# A nanobody against a dinitrogenase iron-molybdenum cofactor biosynthesis protein

The nanobody covers a largely helical surface of this Methanosarcinales protein, where exposed hydrophobic side chains lie beside polar residues and acidic loops.

Target sequence: MKICATAESDNLDAAVAQHFGKSPYFIFVDSVTMEWEVVENPADRTEKGAGMQVAPILIERDVDLLITGKVGTNTSQILATAEIKVVQGVTGSVREALEEHKKMWTE

Starting nanobody: EVQLVESGGGQVETGGSLRLSCQASGSPLSRYYVAWFRQRPGKEREFVATINPDGSRTTYGSSVKGRFTISRDNAKSTVYLQMNSLKPEDTAVYYCYAIRKRLSSWGQGTQVTVSS

The predicted pose of the binder on its target:
Amino acid sequence: MKICATAESDNLDAAVAQHFGKSPYFIFVDSVTMEWEVVENPADRTEKGAGMQVAPILIERDVDLLITGKVGTNTSQILATAEIKVVQGVTGSVREALEEHKKMWTE
Amino acid sequence: EVQLVESGGGQVETGGSLRLSCQASGSPLSRYYVAWFRQRPGKEREFVATINPDGSRTTYGSSVKGRFTISRDNAKSTVYLQMNSLKPEDTAVYYCYAIRKRLSSWGQGTQVTVSS
Repeated sequence: MKICATAESDNLDAAVAQHFGKSPYFIFVDSVTMEWEVVENPADRTEKGAGMQVAPILIERDVDLLITGKVGTNTSQILATAEIKVVQGVTGSVREALEEHKKMWTE
Repeated sequence: EVQLVESGGGQVETGGSLRLSCQASGSPLSRYYVAWFRQRPGKEREFVATINPDGSRTTYGSSVKGRFTISRDNAKSTVYLQMNSLKPEDTAVYYCYAIRKRLSSWGQGTQVTVSS
């Protein structure tokens, strides 16, 4: 399973960022190997529709699960169409969020 | 797999209008969310507009809302972007992007140039 978490900094101990499209960083995690990669958000964070700008990044990376604070309604619909499950309302560190949601991976 | 071809780009003066087309082949476009993105010179690719499969919902980037209209004709497997009141800042390569479940595809892009 391929997981994306929004992050305030460039490592797993970072706080989960509370707004998907405006997150400073995205952390991509392979649930089988536990390898992870950080990508700095390339979107223009001041534009409305920032979540729509980043959704293709997740889709093209075959993300299965997104862990974040909030996702806008239109962005959520696109992610659902791409079969990306979204866990909203997440707080704490990325590492804690990954551990707390391991049961969703069914591995 | 769906293949997308954009057309309708070109040069137009400030205040003018253009209509872009995104035509699909290989699969019916009627099952896809379709979005327009653009890449302005020296900038990252940015969201312009999206339309759901039956055309009942549309969303626009803030810089184009009120000036651009996305629409679709599923019988022709085509999505359109009507661009009115064009500004030099709208100069970009415009890309069509289609998504259905885990399938996605980009078109090759069409150049729009708005002269002052």

Numbering is sequential along each chain and follows no antibody scheme. One helical stretch of the target presents Met52, Pro56, Ile59 and Glu60, and another presents Asn74, Gln77, Ile78, Thr81 and Ala82. Its loops add Asp62, Asp64 and Glu83. All structures described here, and all gains or losses in binding, are computed estimates rather than measurements.

## CDR3 and its partners in CDR1 and CDR2

R57I with R102N is predicted to weaken binding relative to the starting nanobody. In CDR2, Arg57 hydrogen-bonds to target Asn74 and Gln77, while Arg102 in CDR3 bonds to the Asp62 backbone, forms a salt bridge with Asp64 and rests against Glu83. The variant cannot be placed reliably, perhaps because isoleucine offers no side-chain hydrogen bonds and asparagine no charge.

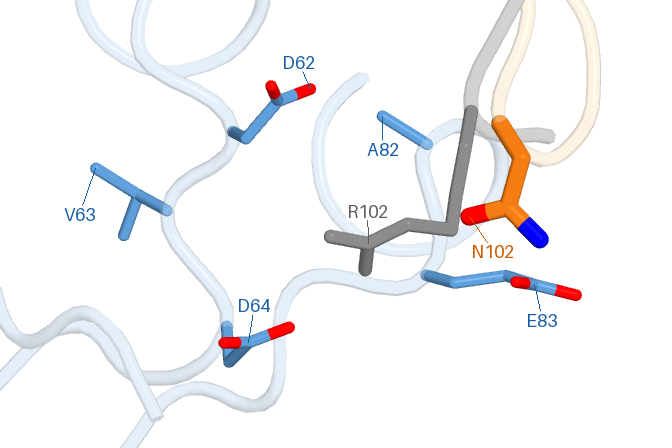
R102N laid onto the earlier pose near Asp62, Asp64 and Glu83, with the old side chain gray, the new one orange and target residues blue. In every panel, a dashed line is a polar contact in that particular model; some don't hold up in repeat predictions, and the text doesn't count them.

Combining R57Y with I99Y gives weaker predicted binding. The binder's Ile99 sits against target Ile59, Ile78 and Ala82. Tyrosine may be too bulky for that hydrophobic patch, although Arg57 is also lost and the new pose is uncertain.

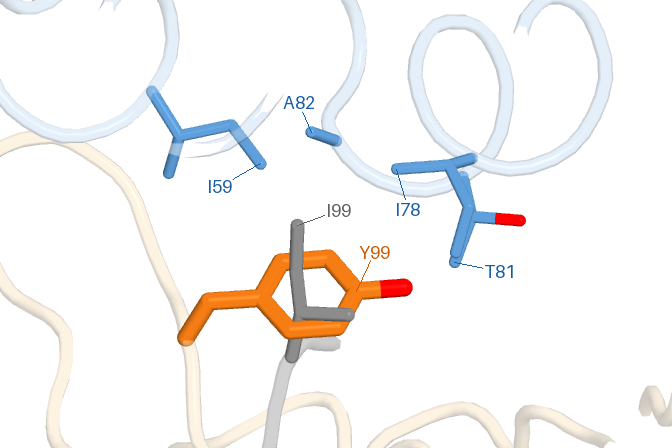
I99Y beside target Ile59, Ile78, Thr81 and Ala82.

With Y97D and R102Y, predicted binding is weaker. The ring of CDR3 Tyr97 normally lies on target Pro56, and the variant has no dependable pose. Adding a negative charge while removing a positive one probably suits this acidic surface poorly.

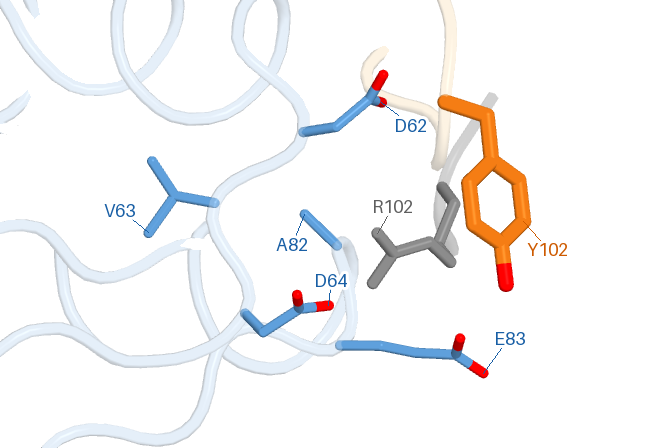
R102Y overlaid on the earlier pose, near target Asp62, Asp64 and Glu83.

Y33H together with R102Y is predicted to weaken binding. Tyr33 in CDR1 lies against target Ile78 and Thr81, but where histidine would sit is unresolved. Tyrosine at binder position 102 cannot form the salt bridge to Asp64, which may account for the loss.

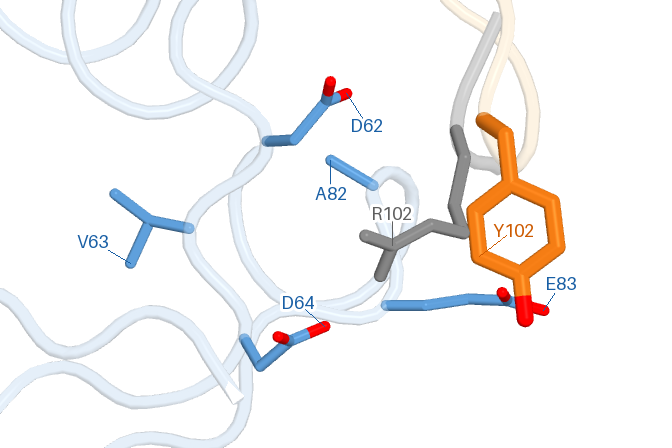
R102Y placed on the earlier pose beside target Asp62, Val63 and Asp64.

The design carrying Y97T and S104G has weaker predicted binding. In the starting nanobody, Tyr97 covers target Pro56, while Ser104 only grazes Ile59 and Glu60. No clear pose emerges, but both replacements are smaller and plausibly leave this helix less well covered.

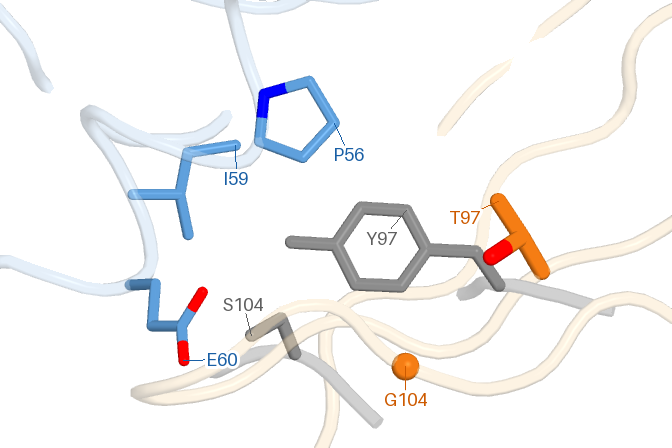
Y97T and S104G with target Pro56, Ile59 and Glu60.

K101V and R102K are predicted to weaken binding. The binder's Lys101 makes a backbone-to-backbone hydrogen bond with target Thr81 and leans on Glu83. Valine could in principle keep that bond but removes a charge, and lysine at 102 lacks arginine's broad hydrogen-bonding group. Without a trustworthy pose, either explanation is tentative.

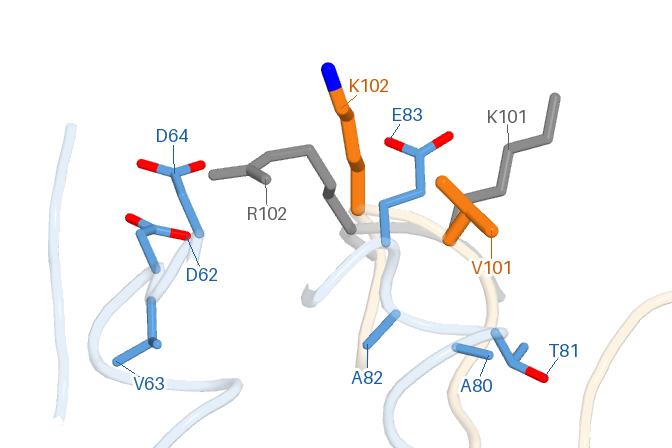
K101V and R102K laid onto the earlier pose near target Asp64, Thr81 and Glu83.

With I99R and S104R, predicted binding is weaker. Arginine at 104 might complement target Glu60, but at 99 it puts a charge where isoleucine meets target Ile59, Ile78 and Ala82. Burying that charge is a likely cost, though the variant's placement is uncertain.

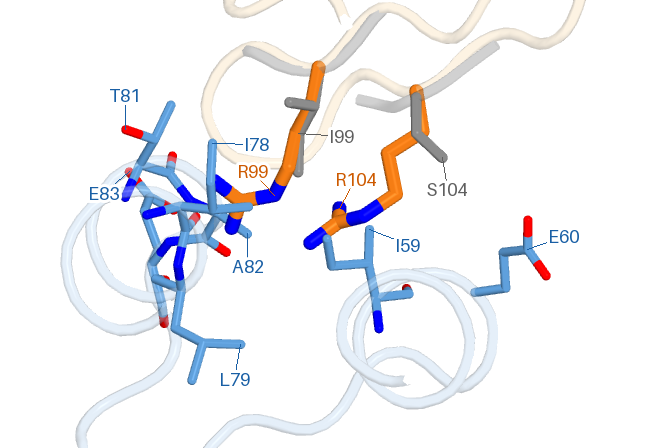
I99R and S104R overlaid on the earlier pose near target Ile59, Glu60 and Ile78.

Pairing K101W with R102K is predicted to weaken binding, so the starting nanobody remains the best design so far. The original residues engage target Thr81, Glu83 and the Asp62 to Asp64 loop, and their replacements yield no settled pose. Keeping a positive charge at 102 appears insufficient, at least when Lys101 also changes.

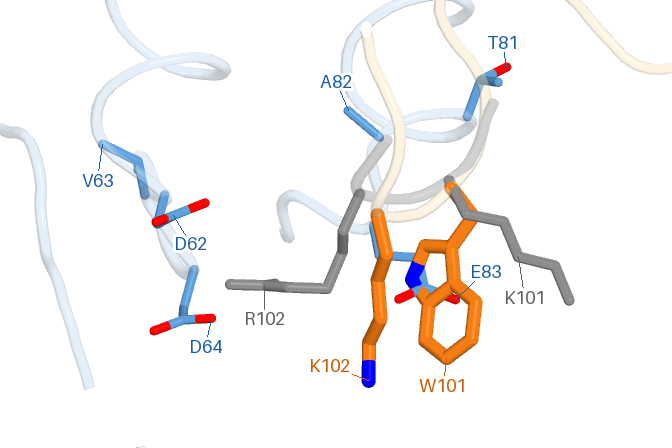
K101W and R102K placed on the earlier pose near target Asp64, Thr81 and Glu83.

## The hydrophobic patch and its polar borders

T59D with I99V is predicted to strengthen binding. The binder's Asp59 keeps threonine's hydrogen bond and packing with target Asn74 and adds a salt bridge to Lys48. Val99 meets the same hydrophobic residues as isoleucine. Elsewhere, binder Arg45 gains a backbone hydrogen bond to target Gln53, and Arg102 no longer rests on Glu83. The new charge pair or the smaller side chain could explain the gain, and both mutations carry forward.

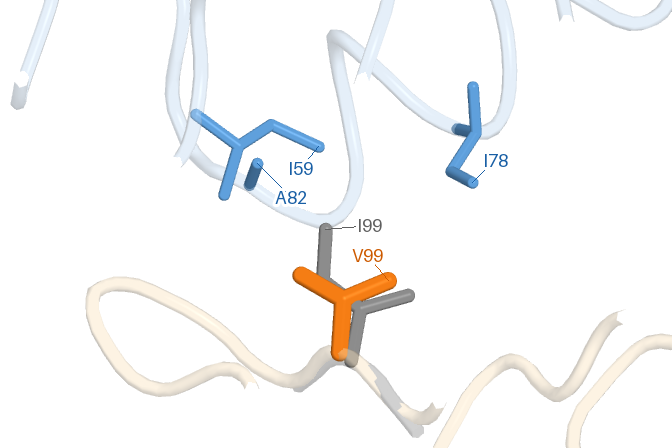
I99V against target Ile59, Ile78 and Ala82.

Adding T50E and R102Y to this new best design makes predicted binding much weaker. Thr50 in CDR2 touches target Met52, and Arg102 pairs with Asp64. The variant has no reliable pose, plausibly because it sets a charge against methionine while removing the salt bridge.

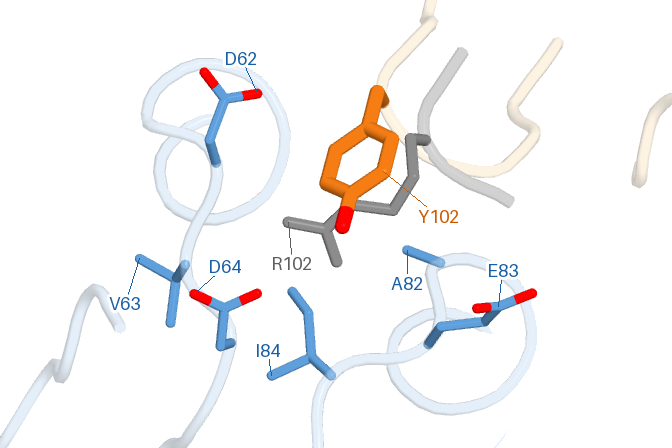
R102Y near target Asp62, Asp64 and Glu83.

V99Y and R102S are predicted to weaken binding greatly. The binder's compact Val99 gives way to a large ring at target Ile59 and Ile78, and serine cannot replace arginine's charge at Asp64. Crowding and lost attraction are both reasonable inferences, but the new contacts are unresolved.

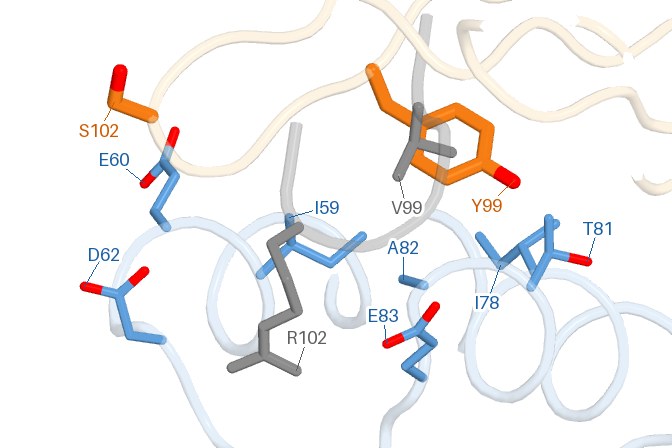
V99Y and R102S with target Ile59, Asp62, Ile78 and Glu83.

For Y97L with R102N, predicted binding is far weaker. Leucine remains hydrophobic but lacks the flat ring that covers target Pro56, and asparagine gives up the salt bridge to Asp64. Either may contribute, and no convincing pose is available to separate them.

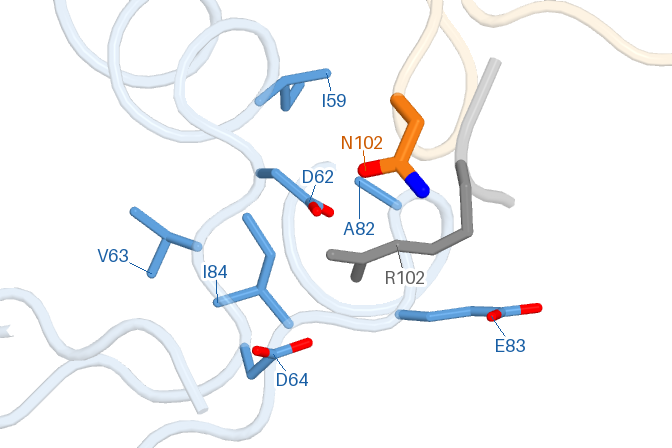
R102N near target Asp62, Val63, Asp64 and Glu83.

## Along the target helices

R100W and S104H are predicted to strengthen binding. The binder's His104 lies against target Ile59 and Glu60, which serine hardly reaches, whereas Trp100 only brushes Thr81, as arginine does. Fuller packing at 104 is the more visible explanation, but neither mutation is tested alone. Both join the best design so far.

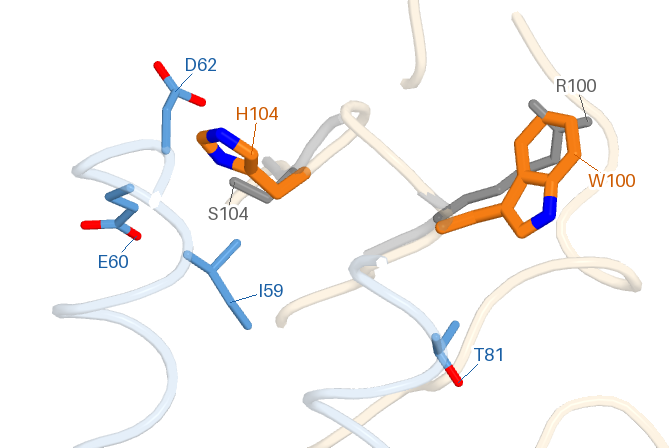
S104H and R100W with target Ile59, Glu60, Asp62 and Thr81.

With Y33R and Y97F, predicted binding is weaker. Beforehand, binder Tyr33 covers target Gln77, Ile78 and Thr81. The variant adopts a different pose, in which Arg33 bonds to the Thr81 backbone and forms a salt bridge with Glu83, and residue 97 moves from Pro56 to Ile78 and Thr81. The new charge pair apparently does not repay the disturbed packing.

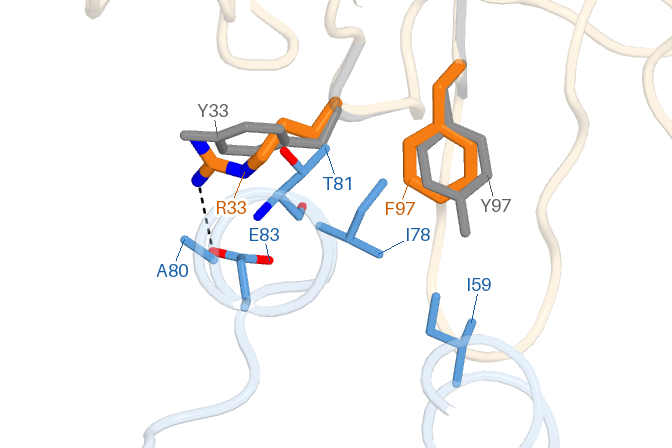
Y33R and Y97F near target Ile78, Thr81 and Glu83, with the old binder laid onto the new pose.

D59N with K101H is predicted to weaken binding. The binder's Asn59 still touches target Asn74 but loses aspartate's hydrogen bond to it. His101 gains a hydrogen bond to target Glu83, while the backbone bond to Thr81 disappears. The lost bonds may matter more than the new one.

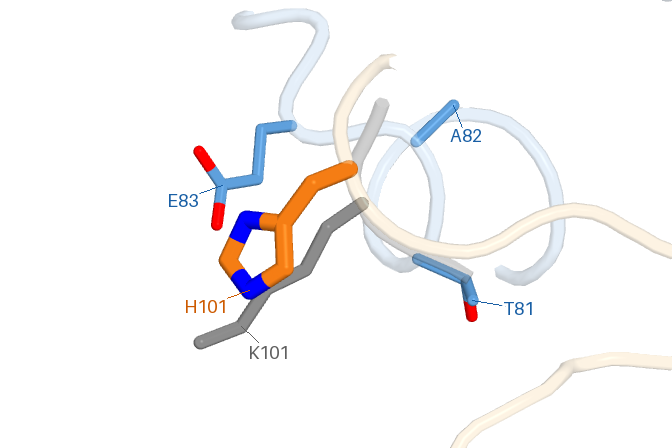
K101H beside target Thr81, Ala82 and Glu83.

With Y33H and Y97F, predicted binding is stronger, and both mutations carry forward. The binder's His33 retains tyrosine's contacts with target Gln77, Ile78 and Thr81, while Phe97 stays on Pro56 and also reaches Ile59, a hydrophobic neighbor suited to its ring. This design differs from the Y33R and Y97F design only at 33, so histidine is favored over arginine there, probably because it preserves the pose.

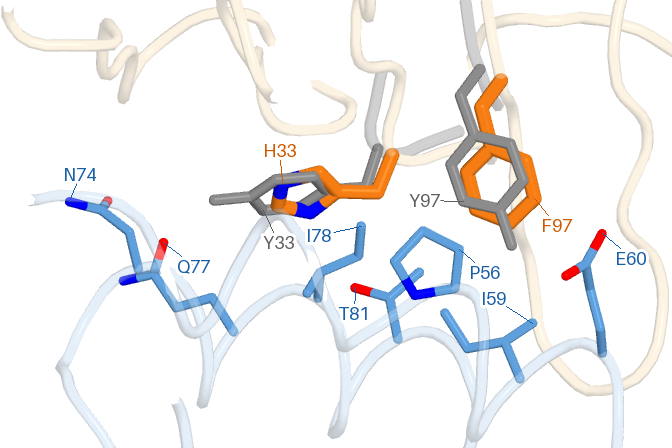
Y33H and Y97F with target Pro56, Ile59, Gln77, Ile78 and Thr81.

## The acidic loop and the neighboring helices

V99E with R102S makes predicted binding far weaker. In the best design so far, binder Val99 nestles against target Ile59, Ile78 and Ala82, and Arg102 holds the target's Val63 backbone and Asp64. The variant finds no definite pose. Setting a carboxylate against the hydrophobic patch and withdrawing a positive charge from the acidic loop are both likely costs.

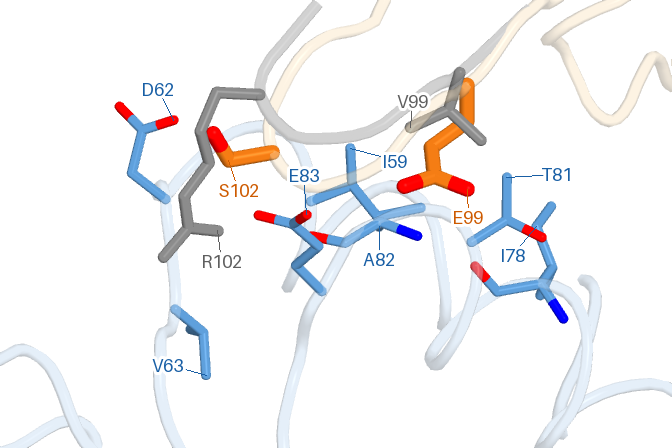
V99E and R102S laid onto the earlier pose near target Ile59, Val63, Ile78 and Ala82.

H33Y and R102H are predicted to weaken binding. The restored Tyr33 keeps the packing and adds a hydrogen bond to target Gln77, and binder Arg57 gains one to Asn74. His102, however, makes no stable contact, whereas arginine bonds to the target's Val63 backbone and pairs with Asp64. Releasing that loop seems to outweigh the added bonds.

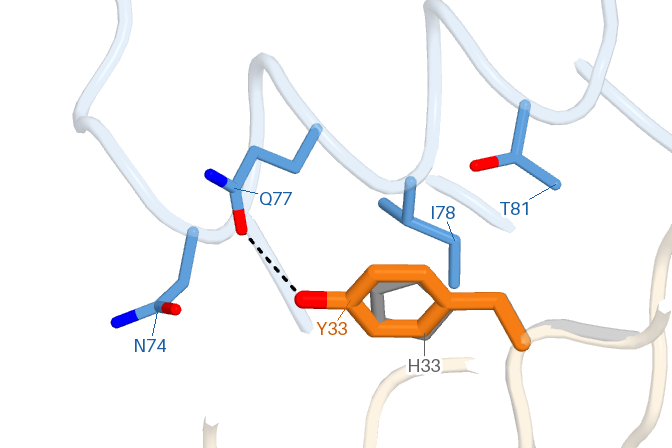
H33Y beside target Asn74, Gln77, Ile78 and Thr81.

## The whole interface

The best design overall carries Y33H, T59D, Y97F, I99V, R100W and S104H. Its predicted binding is far stronger than that of the starting nanobody, and its interface is modelled with confidence.

Final nanobody: EVQLVESGGGQVETGGSLRLSCQASGSPLSRYHVAWFRQRPGKEREFVATINPDGSRTDYGSSVKGRFTISRDNAKSTVYLQMNSLKPEDTAVYYCFAVWKRLHSWGQGTQVTVSS

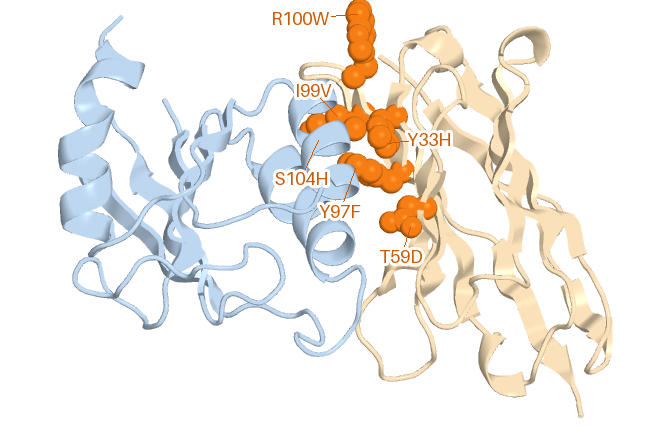
The final complex, with the target pale blue, the binder pale orange and the side chains that differ from the start as orange spheres.

The predictions favor a binder that covers the hydrophobic faces of the target's helices and holds the acidic loop at their edge. Binder position 99 suits a compact aliphatic side chain such as valine, set against target Ile59, Ile78 and Ala82. Rings suit the positions around it: Phe97 on target Pro56 and Ile59, His104 on Ile59 and Glu60, and His33 on Gln77, Ile78 and Thr81. The framework's Phe37, Phe47 and Trp106, none of which is varied, extend that cover over target Met52 and Pro56, with help from Thr50 in CDR2.

At the polar borders, the predictions favor binder Arg102 paired with target Asp64, Lys101 with its backbone bonded to target Thr81, and Asp59 hydrogen-bonded to target Asn74. Every design that replaces Arg102, even with lysine, has weaker predicted binding, although each also carries a second mutation. With the same caution about paired mutations, the predictions argue against a charge or a large ring at 99, a non-aromatic residue at 97 and glutamate at 50. They also disfavor arginine at 33, whose new salt bridge comes with a change of pose.